# Designing a minibinder for general stress protein 26

Our target was general stress protein 26 from Corynebacterium.

Target sequence, possibly a single domain of the protein: MTDNTTREDIVKEMRDERFVMLTSKSDTGRLHSHPMTPLEVTGTADAYFFIKLDTGHADNLRHDPNVNLAFTDSSTWLSVSGKATFLEGEEKTRKVADLWTDAAEAYYSGPSDPQLGVVRVTTETAQLWNQKGGAIGALVDFAKMKMTGDKPAGESDTLSL

Starting binder sequence: STQPERVAALRAAFEEALEEQAAKLRAALEKAGGPSDEETEKMANHAMQSMGNKAWALQEEYEVDDENFNAIFWGLMDRAEAVVNEVVDEVVGN

Backbone model:
Amino acid sequence: MTDNTTREDIVKEMRDERFVMLTSKSDTGRLHSHPMTPLEVTGTADAYFFIKLDTGHADNLRHDPNVNLAFTDSSTWLSVSGKATFLEGEEKTRKVADLWTDAAEAYYSGPSDPQLGVVRVTTETAQLWNQKGGAIGALVDFAKMKMTGDKPAGESDTLSL
Amino acid sequence: STQPERVAALRAAFEEALEEQAAKLRAALEKAGGPSDEETEKMANHAMQSMGNKAWALQEEYEVDDENFNAIFWGLMDRAEAVVNEVVDEVVGN
Repeated sequence: MTDNTTREDIVKEMRDERFVMLTSKSDTGRLHSHPMTPLEVTGTADAYFFIKLDTGHADNLRHDPNVNLAFTDSSTWLSVSGKATFLEGEEKTRKVADLWTDAAEAYYSGPSDPQLGVVRVTTETAQLWNQKGGAIGALVDFAKMKMTGDKPAGESDTLSL
Repeated sequence: STQPERVAALRAAFEEALEEQAAKLRAALEKAGGPSDEETEKMANHAMQSMGNKAWALQEEYEVDDENFNAIFWGLMDRAEAVVNEVVDEVVGN
């Protein structure tokens, strides 16, 4: 198993990517992947997305919350397994206010667009492969970290000054 | 119309939207008047987020199915990134 540095590497990689392939499961059991924009990645490797609620992949997430996020570029491959939750009520309103920029106006009519959804992917495990010699291919368990209260990656940890 | 015809129309509309976004980015960078590296990166990322959202809006508008759209998405983003980087280099990196 890896240390906090490996968790920090995973969070950093998730934050460096502008787009991710999100895989979801349809009600017929078929897996589908669709590009998504991760708008925020927390120190516990949770990711927030806007989603258009009347799409097939939104339907899939309602049916089965299990997802994979695949991040790839020429030297780095990252697989994140987790569960999707649609935010509702005041939590949704607050997160929309936090994440909204006019970049979203290209697809949504505004922060109050009835088709604007907010999904949080709560990361359970992740694996990172790269050529830099870090912890490669090891499975990192974020679910255990969140349950035990271990310090989240990417927040002013004890070694950062 | 066929999916290939819809894809061709989407690509044309995407290029028009990209030209508009490039002009907006140029204006924002010039108005900032010597932005830091961090500020410049944020403006470029904002432009790329706009183009990703625009691609999805165009998928809906031109009724391109998921299979055909997913086949071109990364190419559209590579094209957008090249244009965005060119604008940044011309305004900030000269």

Every structure and binding effect here, however believable, was computed rather than measured.

## Trial 1: Ala57→Glu

We begin on the binder's second helix, where Ala57 rested against the target's Tyr107. Ala57→Glu brought a steep decline in predicted affinity from the starting design, which remained the running best. The variant could not be placed on the target with any confidence. Most likely, a spot that suited a methyl group had no room for a longer, charged side chain.

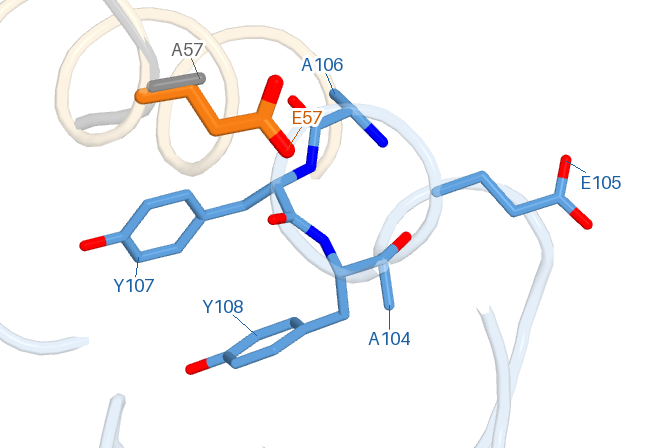
Ala57→Glu laid onto the earlier pose near target Ala106, Tyr107 and Tyr108, with the old side chain gray, the new one orange and target residues blue. Each close-up shows one of several predicted models, with close polar atoms joined by dashes; the text goes by what most predictions agree on, which may be fewer bonds.

## Trial 2: His46→Asn

On the same helix, binder His46 hydrogen-bonded to the target's Asp102 and to the backbone of Ala103, and also leaned on that alanine. The His46→Asn variant was a keeper, predicted to bind better, and became the running best. Asparagine gave up Ala103 and hydrogen-bonded to Thr101 and Asp102. Its compact amide may fit this polar patch, where a target loop enters a helix, more comfortably than a ring.

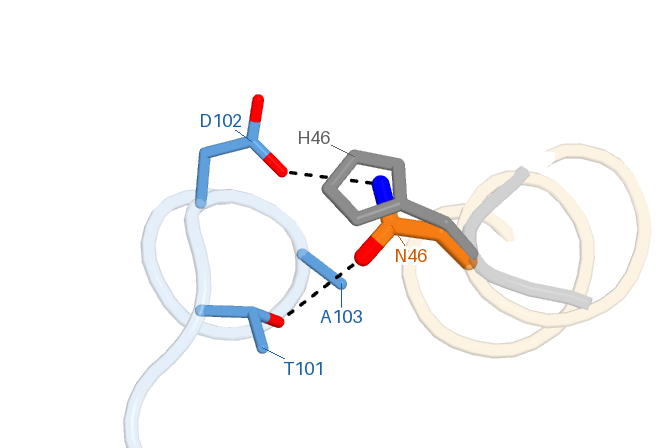
His46→Asn beside target Thr101, Asp102 and Ala103.

## Trial 3: Met48→Tyr

Now consider binder Met48, also on helix 2, which lay against the target's Arg18. The Met48→Tyr variant lost a great deal of predicted affinity, and we set it aside. No reliable binding arrangement emerged. Methionine can bend around a neighboring side chain, and perhaps a rigid aromatic ring could not adapt in the same way.

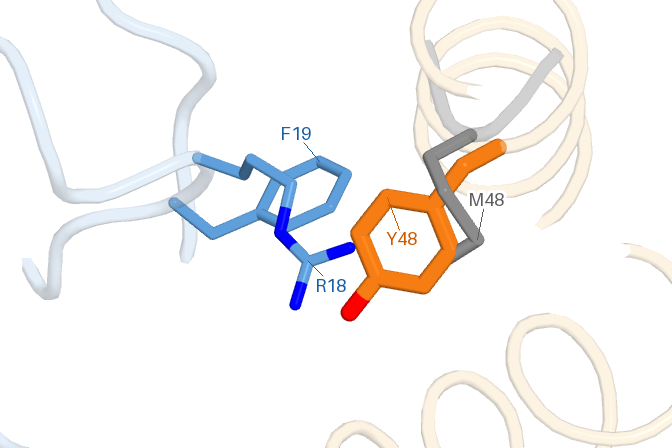
Met48→Tyr near target Arg18 and Phe19.

## Trial 4: Glu81→Arg

From the binder's third helix, Glu81 reached that same target Arg18 through a salt bridge. The Glu81→Arg variant showed far poorer predicted binding and was dropped. Its position on the target was uncertain, so we can only infer the cause: one positive charge had been pointed at another, and repulsion probably followed.

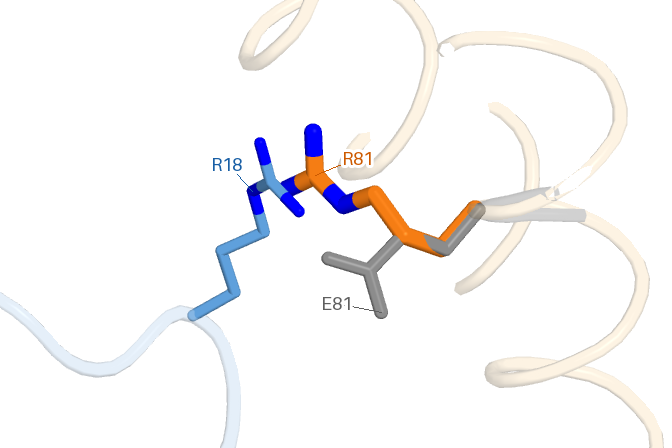
Glu81→Arg laid onto the earlier pose, next to target Arg18.

## Trial 5: Asn45→Asp and Ser50→Tyr

Here two substitutions came together on helix 2. Binder Asn45 had hydrogen-bonded to the target's Arg18, while Ser50 touched the target's Ala103. The pair improved predicted affinity over the running best, and both were carried forward.

Asp45 turned the hydrogen bond into a salt bridge, and Tyr50 stretched across Ala103 and Ala106. A carboxylate complements arginine, and a broad ring can cover exposed methyl groups. Either could have helped, and this trial alone could not divide the credit.

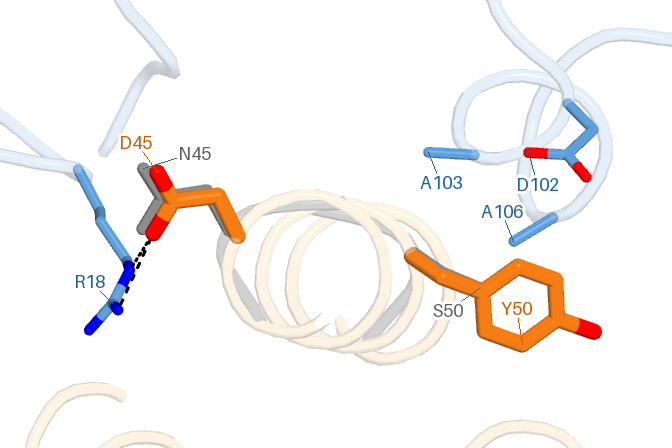
Asn45→Asp and Ser50→Tyr with target Arg18, Asp102, Ala103 and Ala106.

## Trial 6: Glu60→Arg

Farther along helix 2, binder Glu60 had mixed company: a salt bridge to the target's Lys52, and a like charge nearby in the target's Asp54. Glu60→Arg was predicted to bring no real gain or loss, so glutamate stayed. Arginine formed a salt bridge with Asp54 and lay against Lys52 and Tyr107, but Lys52 was now the like charge. Apparently we had traded one compromise for another.

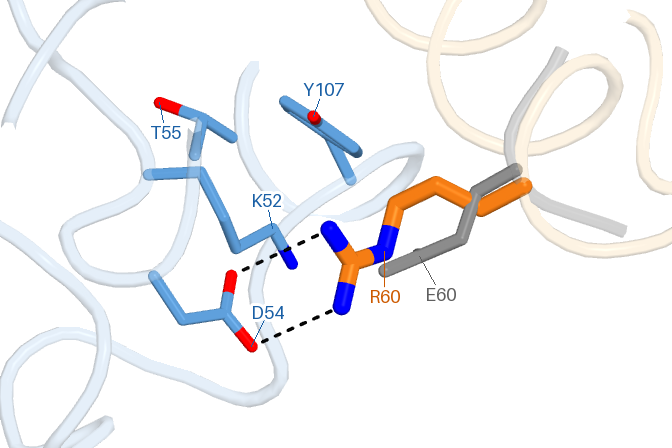
Glu60→Arg among target Lys52, Asp54, Thr55 and Tyr107.

## Trial 7: Met77→Ile

Back on helix 3, binder Met77 sat against the target's Phe19. The Met77→Ile variant kept about the same predicted affinity, and the running best stood. Isoleucine touched the same ring, suggesting that a medium-sized hydrophobic side chain served here whether straight or branched.

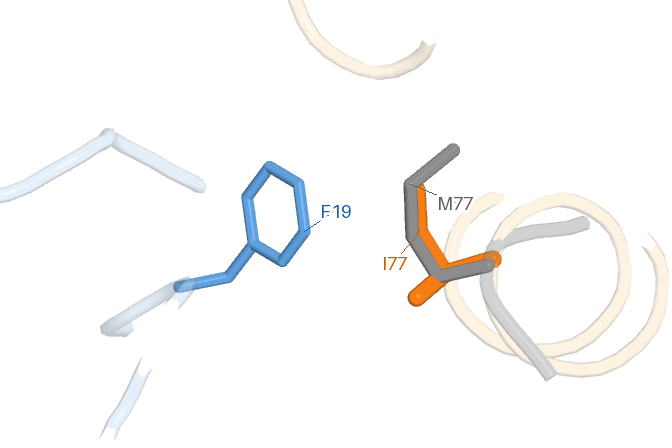
Met77→Ile beside target Phe19.

## Trial 8: Glu60→Asp

Let's return to binder Glu60, paired with the target's Lys52 and close to its Asp54. The Glu60→Asp variant showed essentially unchanged predicted binding and was not adopted. The shorter acid left both charged neighbors and instead touched and hydrogen-bonded to the target's Tyr107. Taken with the arginine result, this suggested that the Lys52 salt bridge was replaceable.

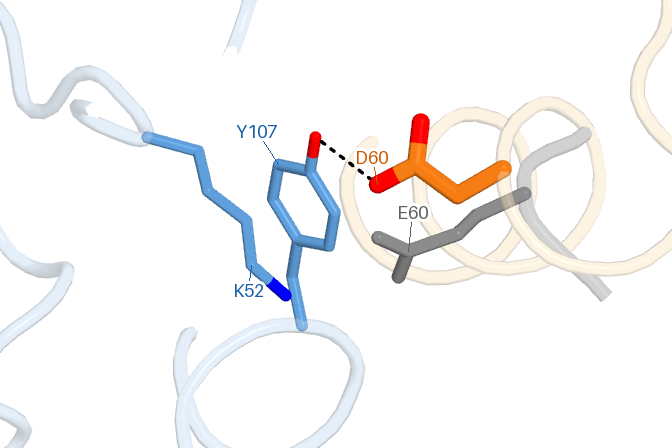
Glu60→Asp with target Lys52 and Tyr107.

## Trial 9: Tyr50→Glu and Asn53→Gln

Both of these helix 2 residues faced one target helix. Binder Tyr50 covered Ala103 and Ala106, while Asn53 hydrogen-bonded to the Ala103 backbone and touched Ala106 and Tyr107. With Tyr50→Glu and Asn53→Gln together, predicted affinity fell far below the running best, and we kept neither.

The modelling yielded no trustworthy complex. Glutamate may have been unwelcome over the alanines and near the target's Asp102, or glutamine may have been too long for the backbone hydrogen bond. We could not separate the two effects.

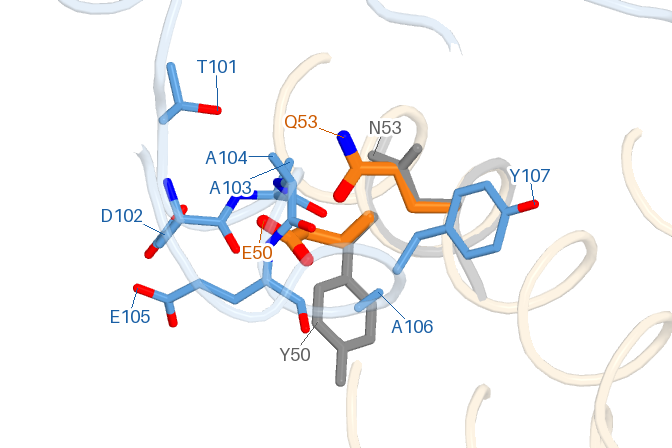
Tyr50→Glu and Asn53→Gln laid onto the earlier pose, along target Thr101 through Tyr107.

## Trial 10: Tyr50→Ile

This time binder Tyr50, lying over the target's Ala103 and Ala106, changed alone. The Tyr50→Ile variant was one to drop, with weaker predicted binding. Isoleucine reached only Ala103. Elsewhere, binder Asn46 lost its hydrogen bond to the target's Asp102, although binder Trp56 picked up the target's Phe19. Branching so close to the backbone may have nudged the helix and disturbed the neighboring polar contact.

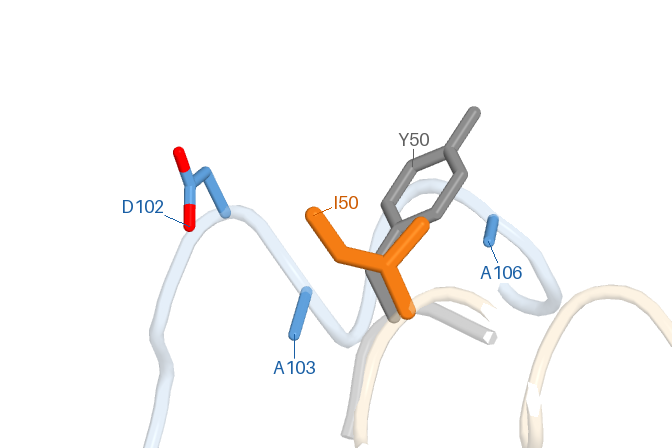
Tyr50→Ile near target Asp102, Ala103 and Ala106.

## Trial 11: Trp56→Phe

In the running best, binder Trp56 on helix 2 spanned the target's His34, Pro35, Met36, Thr37 and Tyr107. The Trp56→Phe variant gained predicted affinity and became the new running best.

Phenylalanine retained His34, Pro35 and Tyr107. Binder Phe69 came into contact with His34 as well, while binder Asn53 slipped off the target's Ala106. Notice that the new side chain itself touched less of the target. Its smaller ring may have let the surrounding binder settle more snugly against the target's strand.

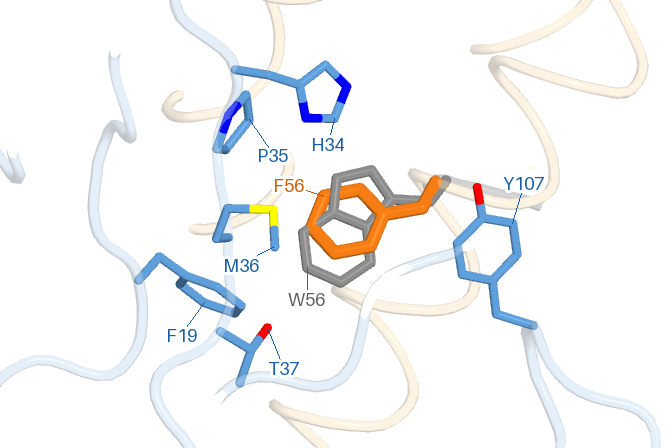
Trp56→Phe with target Phe19, His34, Pro35, Met36, Thr37 and Tyr107.

## Trial 12: Met48→Phe and Phe73→Met

Next came a substitution on each contacting helix. Binder Met48 lay against the target's Arg18, and Phe73 against its Phe19 and Pro35. The variant carrying Met48→Phe and Phe73→Met showed much poorer predicted binding and was discarded.

Phe48 touched Arg18 and Phe19, and Met73 kept its predecessor's partners. However, binder Phe69 left His34, and the salt bridge from Glu81 to Arg18 broke. The earlier tyrosine result makes a ring at position 48 a suspect, but losing the ring at 73 could also have mattered.

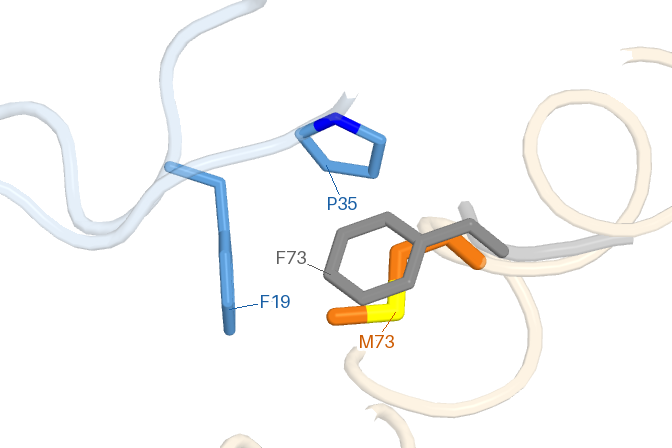
Phe73→Met beside target Phe19 and Pro35.

## Trial 13: Glu81→Gln

In the running best, binder Glu81 still formed its salt bridge with the target's Arg18. With Glu81→Gln, predicted affinity hardly departed from that design's, and glutamate stayed. The neutral amide hydrogen-bonded to Arg18, so a negative charge seemed unnecessary here.

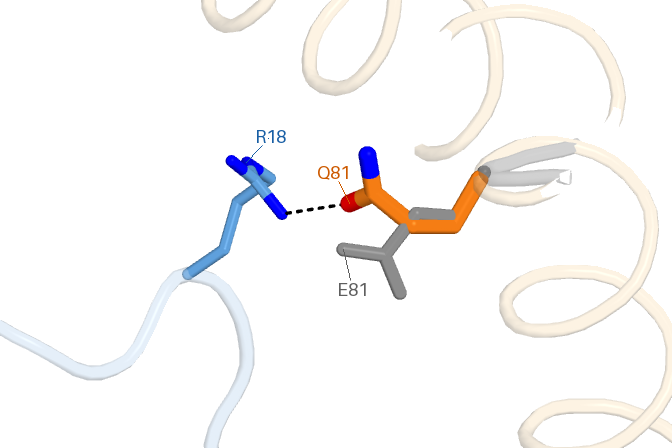
Glu81→Gln next to target Arg18.

## Trial 14: Glu81→Ala

What about cutting binder Glu81, that partner of the target's Arg18, back to a methyl group? Glu81→Ala was predicted to be neither a gain nor a loss, and was not carried forward. Alanine made no lasting contact with the target. The salt bridge therefore looked dispensable, perhaps because binder Asp45 already paired with Arg18. Arginine's earlier penalty more likely came from adding a bulky positive group than from removing the acid.

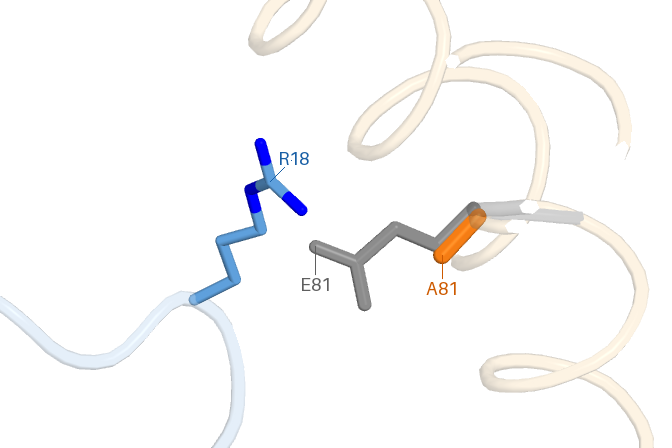
Glu81→Ala next to target Arg18.

## Trial 15: Tyr50→Ser

This substitution returned binder Tyr50, which covered the target's Ala103 and Ala106, to its starting identity. The Tyr50→Ser variant roughly held its predicted affinity, and tyrosine remained in the running best. Serine touched only Ala103. Binder Lys54 lost contact with Ala106, while binder Asn53 regained it.

So the ring added little in this setting. That points to Asn45→Asp as the likelier source of the gain in trial 5, although position 56 had changed in between.

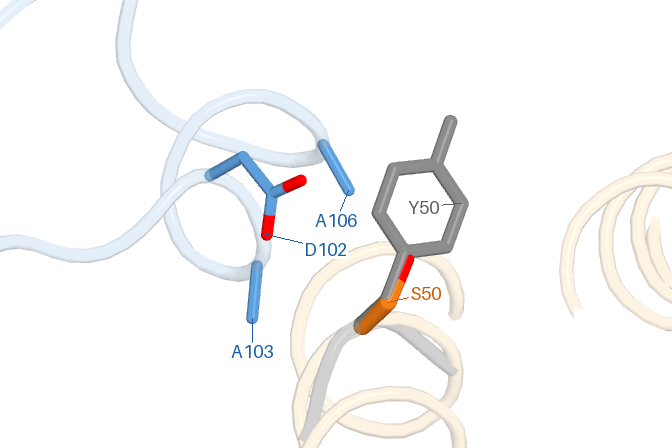
Tyr50→Ser near target Asp102, Ala103 and Ala106.

## Trial 16: Asn70→Phe

On helix 3, binder Asn70 hydrogen-bonded to the backbone of the target's Ser33. The Asn70→Phe variant showed poorer predicted binding, so asparagine stayed. Phenylalanine lay against the target's Met21, but its ring could not supply the hydrogen bond. The new hydrophobic contact apparently did not make up for leaving that strand's backbone without its partner.

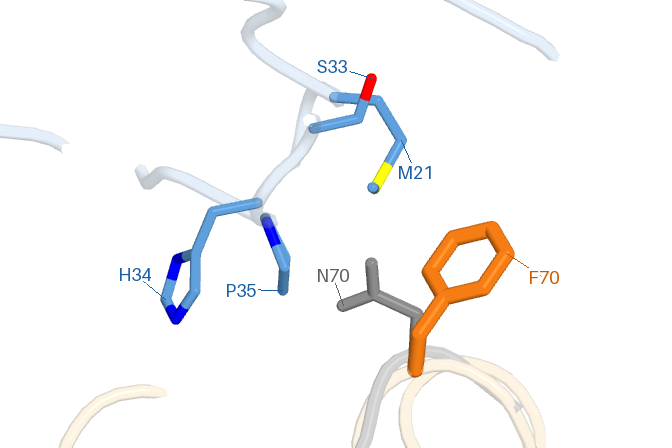
Asn70→Phe among target Met21, Ser33, His34 and Pro35.

## What this target wants from a binder

The best design overall came from trial 11 and carried Asn45→Asp, His46→Asn, Ser50→Tyr and Trp56→Phe. It was predicted to bind far better than the start, with a confidently modelled interface.

Final binder sequence: STQPERVAALRAAFEEALEEQAAKLRAALEKAGGPSDEETEKMADNAMQYMGNKAFALQEEYEVDDENFNAIFWGLMDRAEAVVNEVVDEVVGN

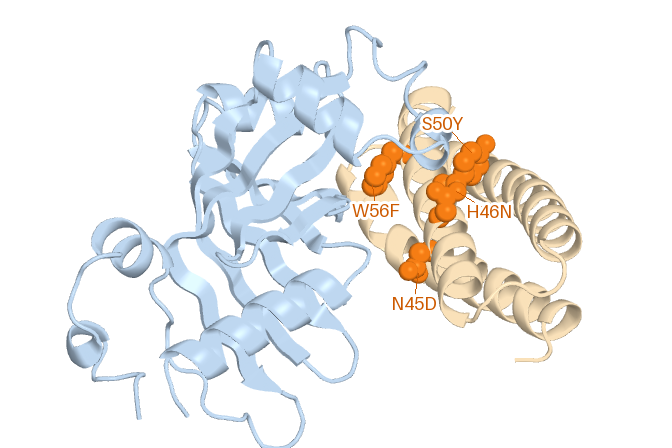
The whole final complex, with the target pale blue, the binder pale orange and side chains that differ from the start as orange spheres.

So what should we take away? The predictions favor a closely fitted hydrophobic center, with phenylalanine at binder position 56 against the target's His34, Pro35 and Tyr107, and a small alanine at 57. Binder Phe69, Phe73, Trp74 and Met77 extended that surface over His34, Pro35, Phe19 and Met21, though of these only position 77 was tested alone, and it accepted isoleucine.

Around that center, the predictions favor short polar side chains: Asn46 for the target's Thr101 and Asp102, Asn70 for the Ser33 backbone, and probably Asp45 for Arg18 and Asn53 for the Ala103 backbone. Flexible Met48 suited the space beside Arg18. There was more freedom at 60, which took either charge, at 50, which took tyrosine or serine, and at 81, which took acidic or neutral residues.

The predictions argue against glutamate at 57, arginine at 81, isoleucine at 50, and aromatic rings at 48 or 70. They also disfavor Glu50 with Gln53, and Phe48 with Met73. On this target, fit appeared to matter more than side-chain size.